Scientist: The target is a nucleotidyl transferase of the AbiEii/AbiGii toxin family, from unclassified Bdellovibrionales: MKTLDIKLMKKFLKLAGSELAGEWLLVGGTLLPAIGLLVRTTVDIDIVGLGPKERAQTLELMQIADKLGLSIESINQAAAFFLKNVKHQKSDLIPIVKGPKATVFRPSVWLYWSLKIKRLSESDLIDCKEYFQFCRNSGDEIEIKALKQLVVSTARKTAEADRTARLQSLLRLL

The starting design is a 74-residue minibinder: MKEEEKKSLKMIRQAKKQIRKNAEDFDKEFEELEKSPGSDEEEALKFAEEWQKFISRDFKTLRKLEEQYDELSQ

Predicted complex (target, then binder):
């Protein structure tokens, strides 16, 4: 099974820009290699079509993965379900590839945290911290108050001590 | 183009059409699941896993058909 490294992920994004149509969001563990962060290896390609016409392009996604020798079982659209449950704005979508027919976005730090914070495993915590630092260093406009509200509101809904400690760790970053 | 090659291309087109239709059906069913109340996260993940198996099987069938076409067209 071939894993995604930074070089393969850049090739995937280039093909996505040239062979897909519409608007796409890169999420999950694939986001970090795509922006050049070597946190850990992944086998999943978490790219989500932002509308139904994009999401119907599963064949095209599998063809891109197959061309690059990646496992077609790595293509996963389940993140689309979780994305629809998070109300986000145009400013939460930051373009990273502009191709002839398709644009691939990365999320704002608020959107990324929103998708991770329900579970916030130990690896999710590391990813959230790494992505926050990347976004800050990239000059993104970061709504600190909105991030604090996201973390505080989530902490009020949890009784698990380990998860509460991880949420406090994120809060200290702000 | 030989008749066998034309039949093989037709099978390939139908296989691609079926994959696209299944992806569209997946999206519609996924949206219906989102409207359901309750603890739908576990159901959504199970649904996505089932769709991944069907789509992967269909893609492997398409790949085999394309290999057969390549052999006919040599």

How does it sit on the target?

Colleague: It uses two helices. Along the first, binder K16, I19 and R20 gather around target L59, while F30 and E34 reach target F81. Along the second, binder A44, L45 and A48 cover target F81, F82 and A78, and binder F59 nestles among target L59, M62, Q63, D66 and I72. Salt bridges flank these contacts. All structures and outcomes here are computed predictions, untested by experiment.

Scientist: How's binding affected by R20→M/E41→D?

Colleague: Very negatively, in the prediction. Binder R20 originally lies against target L59 and pairs with E60, while binder E41 meets target F82 and K118. The variant has no reliable pose. Methionine removes a charge and aspartate shortens the reach, so either could be responsible.

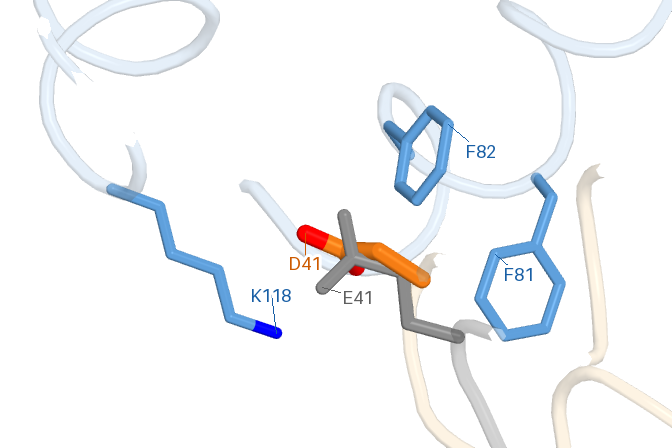
E41→D overlaid on the earlier pose, with the old side chain gray, the new one orange, and target F81, F82 and K118 blue. Throughout, dashed lines are the polar contacts of just the one model drawn; a bond that most other predictions lack is treated as absent in the text.

Scientist: If I19→Y/D40→W were made, would binding suffer?

Colleague: Yes, predicted binding suffers badly. In the baseline, binder I19 rests on target L59, and D40, in a binder loop, grazes target F81. With both aromatics, the binder cannot be placed with confidence. Crowding is plausible, though neither mutation is isolated.

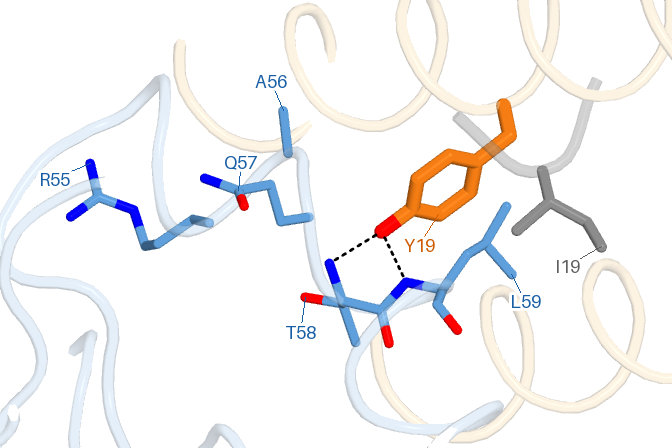
I19→Y beside target residues R55 through L59.

Scientist: Would A44→F/R63→N be a gain or a loss?

Colleague: A predicted loss. Binder F44 contacts target F81, as alanine already does, while N63 gives up arginine's salt bridge to target D66. Binder Q52 also loses its hydrogen bond to the target's I72 backbone. The ring seems to offer little in return.

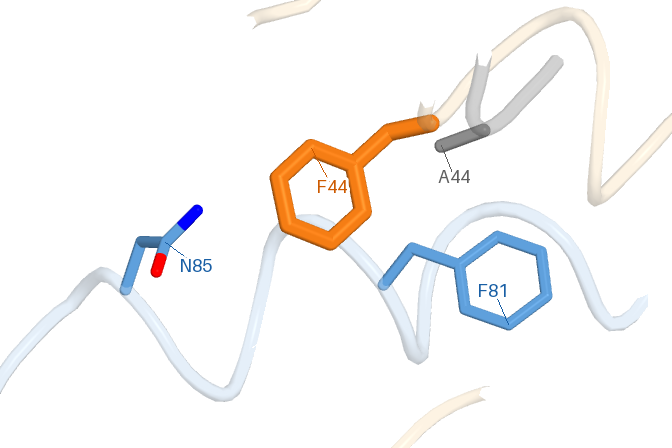
A44→F with target F81 and N85.

Scientist: What does R20→L/I55→W do to binding?

Colleague: It is predicted to weaken sharply, with no dependable pose. Leucine cannot replace binder R20's salt bridge to target E60, and tryptophan may be too large where binder I55 meets target M62.

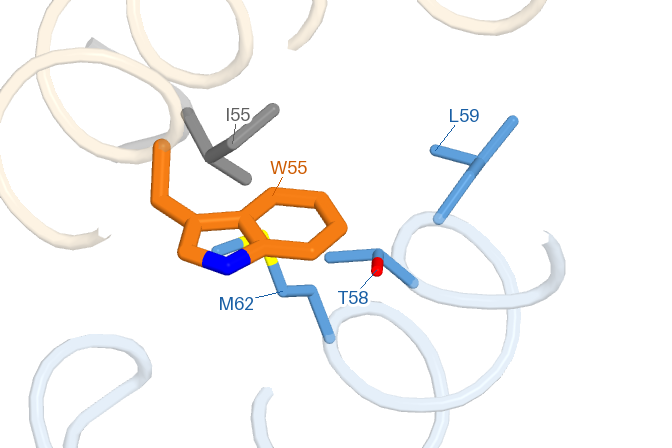
I55→W overlaid on the earlier pose, with target T58, L59 and M62.

Scientist: Would binding suffer with A44→L/L45→A?

Colleague: Yes, it is expected to. Binder L44 stays on target F81, but trimming position 45 leaves it hardly reaching target F82. Some first-helix contacts disappear too. Extra bulk at 44 apparently cannot substitute for covering that second target ring.

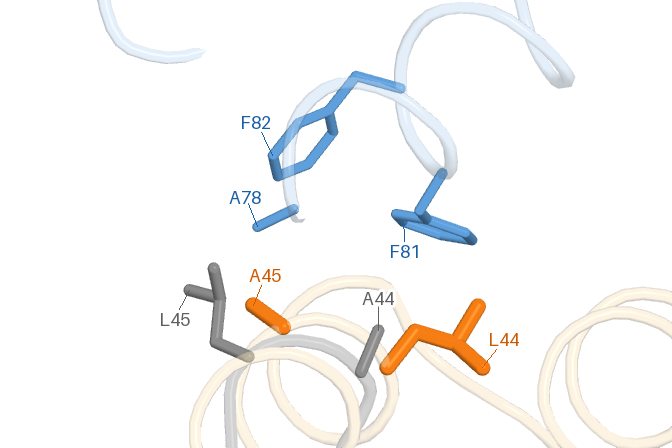
A44→L/L45→A with target A78, F81 and F82.

Scientist: Is E31→D/E34→H a gain or a loss?

Colleague: A computed gain, and this becomes the baseline. On the binder's first helix, D31 keeps the salt bridge to target K84 but drops the one to R55. Binder H34 gives up glutamate's bridge to target K84, yet lies against K84 and N85 and hydrogen-bonds to N85. A ring that can both pack and bond may suit this polar edge, although the mutations share the credit.

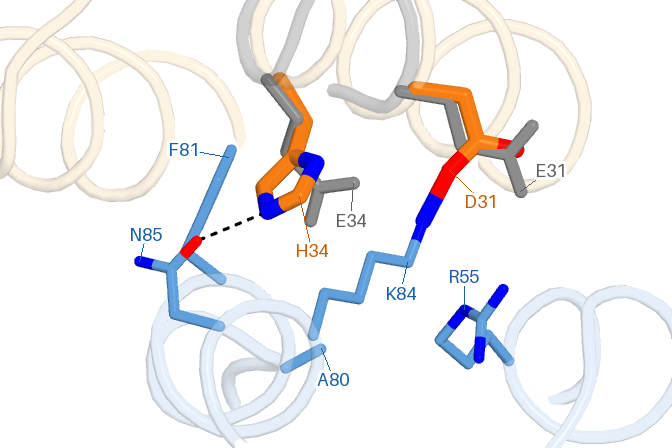
E31→D/E34→H with target R55, F81, K84 and N85.

Scientist: How's binding affected by L33→Q?

Colleague: It isn't, really, in the prediction. Binder L33 only brushes target F81, and glutamine finds no lasting contact, suggesting a peripheral position. The baseline keeps leucine.

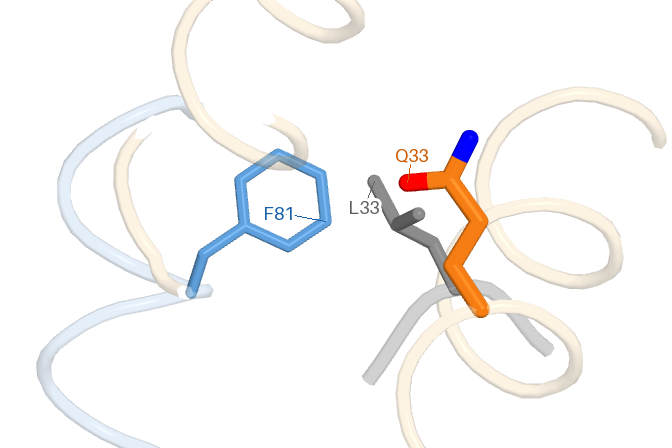
L33→Q near target F81.

Scientist: If A48→H were made, would binding suffer?

Colleague: No, predicted binding actually improves, and H48 is carried forward. From the binder's second helix, alanine touches only target A78. Histidine spreads across target N76, Q77 and A78, hydrogen-bonding to the backbone of the latter two. It appears to fill space where a target loop enters a helix and leaves backbone groups available. Binder W51 also gains contact with target T58, though binder Q52 loses its bond to target I72.

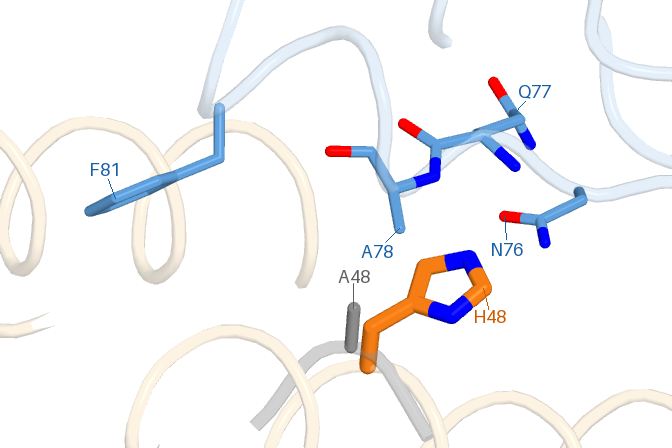
A48→H with target N76, Q77, A78 and F81.

Scientist: Would R20→I/E41→P be a gain or a loss?

Colleague: A large predicted loss. Binder I20 abandons target L59 and E60 and just skims A56. Binder P41 scarcely reaches target F82, whereas glutamate lies against both F81 and F82; proline could also disturb the second helix. Hydrophobic replacements for binder R20 keep faring badly, which suggests its charge and reach matter, but each comes with another mutation.

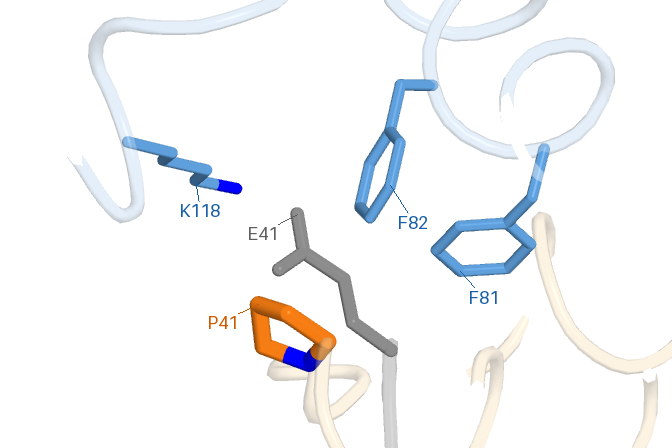
E41→P with target F81, F82 and K118.

Scientist: How does binding respond to A23→M/R63→V?

Colleague: Negatively, as modelled. Binder position 23 switches from target A56 to L59, while binder K16 and I19 lose that leucine and R20 loses its bridge to target E60. Despite new contacts with target T58, methionine may be displacing useful neighbours. Binder V63 also forfeits the salt bridge to target D66.

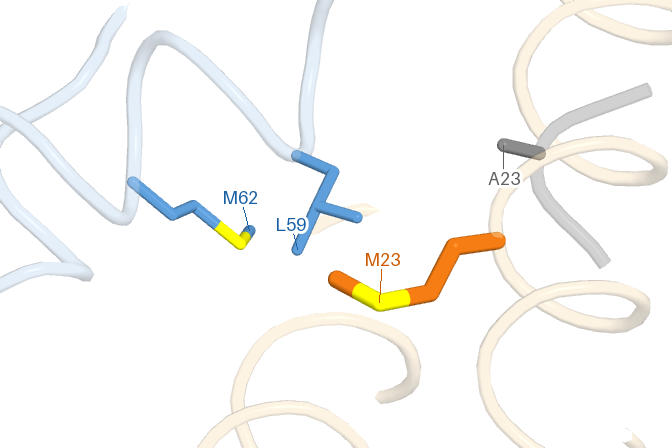
A23→M with target L59 and M62, the old binder overlaid on the new pose.

Scientist: Would H48→N make binding suffer?

Colleague: Yes, predicted binding falls. Binder N48 retains the hydrogen bonds to the target's Q77 and A78 backbone and adds one to N76, but loses the ring's packing against target N76 and Q77. That suggests histidine's value lies in its shape, beyond hydrogen bonding alone.

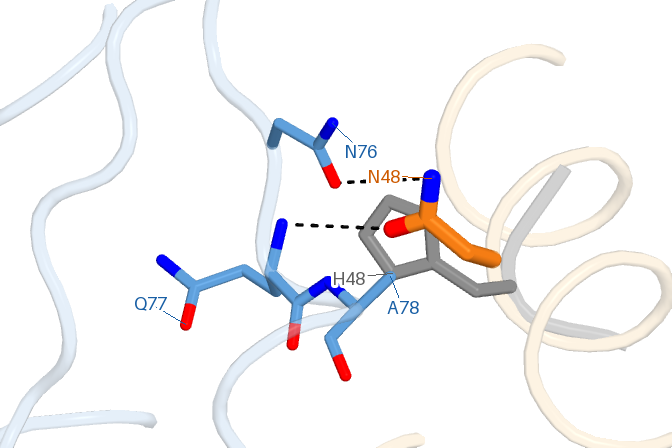
H48→N with target N76, Q77 and A78.

Scientist: Is K16→P/D27→G a gain or a loss?

Colleague: A heavy loss in the prediction, leaving no trustworthy pose. In the baseline, binder K16 leans on target L59 and binder D27 pairs with target R55. Glycine erases that charge pair, and both replacements tend to destabilize helices, so the first helix itself may be compromised.

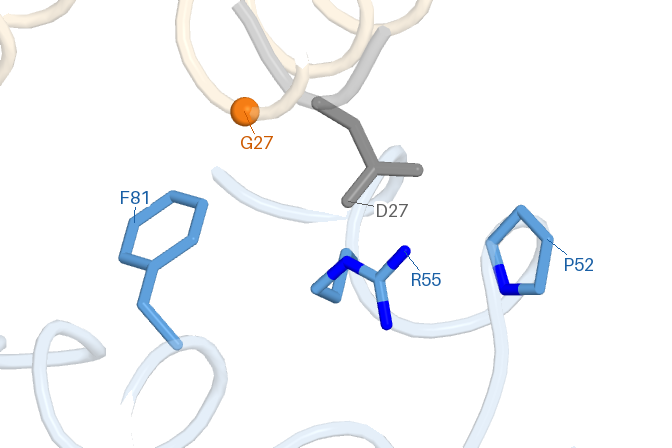
D27→G with target P52, R55 and F81.

Scientist: How's binding affected by H34→F/S56→I?

Colleague: Hardly at all, as computed, so the baseline stays. Binder F34 holds target F81 but loses histidine's contacts with K84 and N85. Binder I56 touches target I72 and E73 just as serine does. The hydrogen bond to target N85 therefore looks dispensable, at least in this pairing.

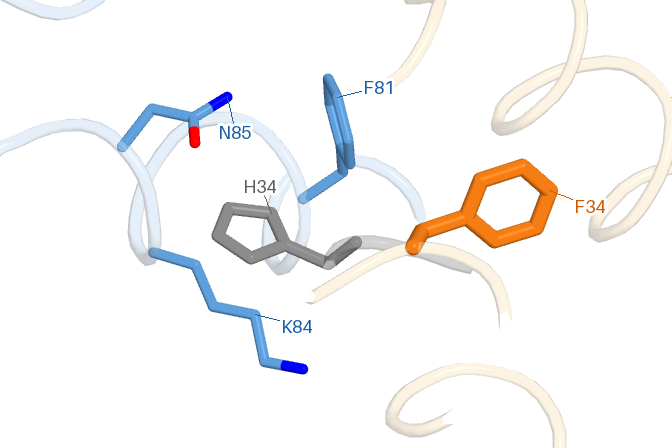
H34→F with target F81, K84 and N85.

Scientist: If L45→F/I55→L were made, would binding suffer?

Colleague: Yes, according to the prediction. Binder F45 keeps target F82 and adds A78, but binder L55 keeps only target T58, losing M62. Binder W51 also leaves target T58. Both mutations preserve hydrophobicity, so the difficulty is probably one of shape.

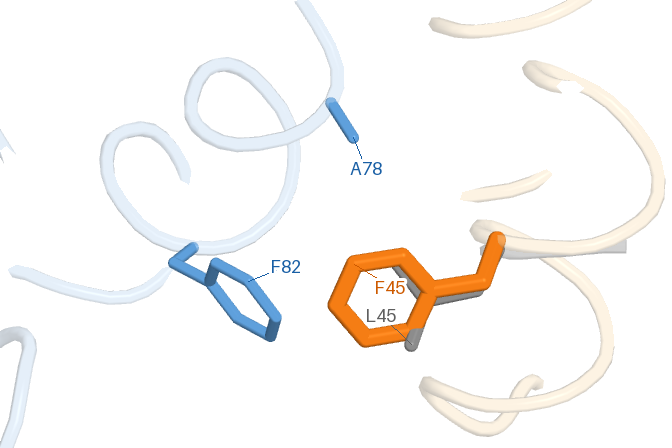
L45→F with target A78 and F82.

Scientist: Would K60→R/R63→K be a gain or a loss?

Colleague: A predicted gain, and both join the baseline. Binder R60, like lysine, rests on target I72 and pairs with E73. Binder K63 preserves the salt bridge to target D66 and now lies snugly against it too. The swap may fit these acidic residues better, but the contacts change too little to say which mutation helps.

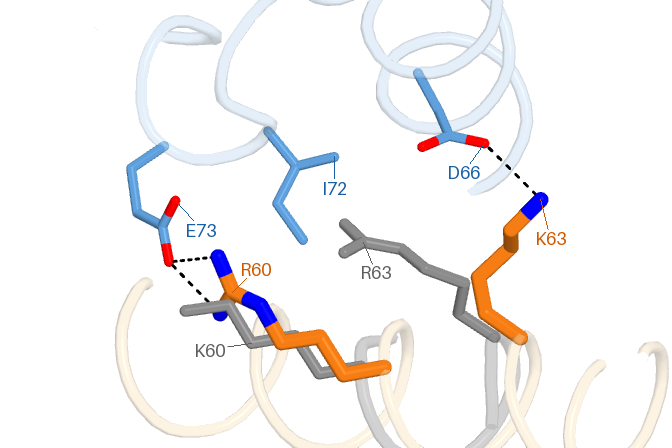
K60→R/R63→K with target D66, I72 and E73.

Scientist: What happens to binding with H34→E/W51→L?

Colleague: It drops steeply in the prediction. Binder E34 still touches target F81 and K84 but loses N85, and L51 no longer reaches target T58. Binder R60 also slips off target I72. Since the starting design accommodates E34, losing tryptophan's bulk is a reasonable suspect, though unproven.

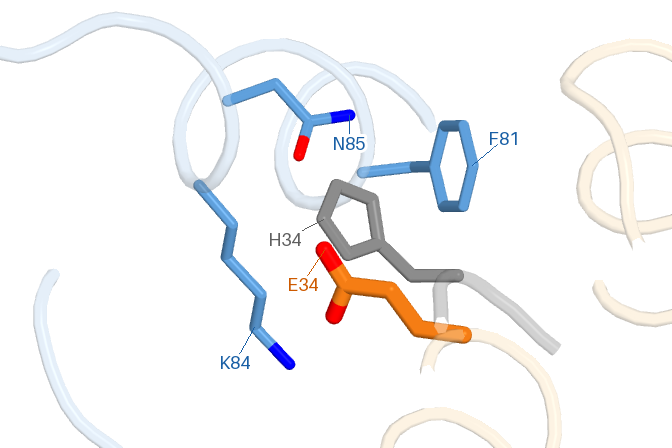
H34→E with target F81, K84 and N85.

Scientist: Would binding suffer with D27→E/E41→D?

Colleague: Yes, modelled binding weakens. Binder E27 keeps the bridge to target R55 and adds A56, while binder D41 keeps target F82 and adds F81 and a bridge to K118. Those contacts don't explain the decline. Elsewhere, binder H48 and Q52 lose hydrogen bonds to the target backbone, perhaps reflecting a shifted second helix.

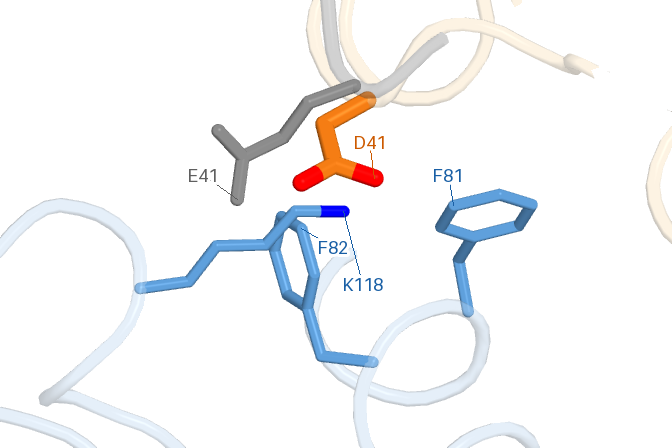
E41→D with target F81, F82 and K118.

Scientist: Is I55→L/S56→R a gain or a loss?

Colleague: Neither one, by prediction, and the baseline stands. Binder position 55 moves from target M62 to T58, while R56 keeps serine's contacts with target I72 and E73. Binder H48 loses its backbone hydrogen bonds here too, and W51 leaves target T58, so those losses alone need not be costly.

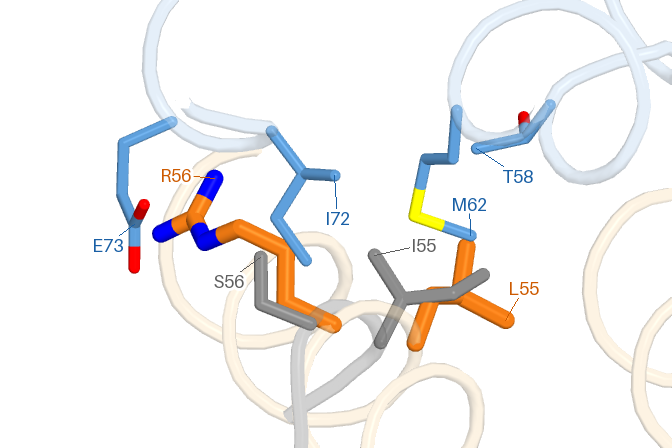
I55→L/S56→R with target T58, M62, I72 and E73.

Scientist: Which design comes out best overall?

Colleague: The one carrying E31→D/E34→H/A48→H/K60→R/R63→K. It is predicted to bind far better than the start, with a confidently modelled interface: MKEEEKKSLKMIRQAKKQIRKNAEDFDKEFDELHKSPGSDEEEALKFHEEWQKFISRDFRTLKKLEEQYDELSQ

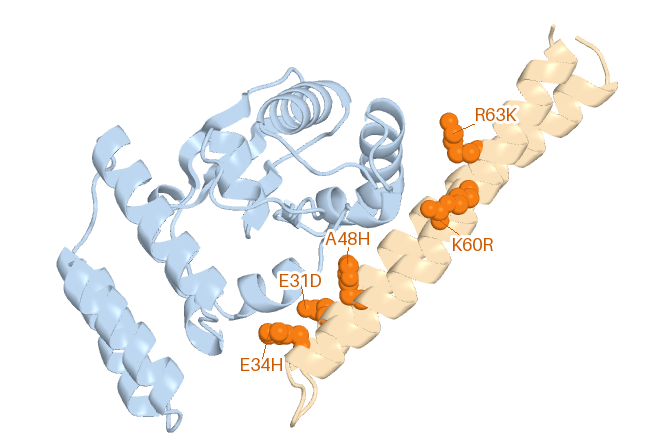
The final complex, with the target pale blue, the binder pale orange and the side chains that differ from the start as orange spheres.

Scientist: What does this target want from a binder?

Colleague: The predictions favor covering two hydrophobic areas. Binder K16, I19, R20, I55 and F59 surround target L59 and M62, while binder F30, A44 and L45 cover target F81 and F82. Between them, histidine at binder 48 is the clearest single improvement, fitting against target N76 through A78. A ring at binder 34 and tryptophan at 51 also appear welcome.

They favor matched charges around those areas: positive residues at binder 20, 60 and 63 facing target E60, E73 and D66, and aspartates at binder 27 and 31 facing target R55 and K84. Binder 33 and 56 look tolerant.

They disfavor removing the charge at binder 20 or 63, enlarging 19, 23 or 44, putting tryptophan at 55, replacing E41 or L45, and introducing proline or glycine into the helices. Those warnings come from paired mutations, so each is less certain than the preference for histidine at 48.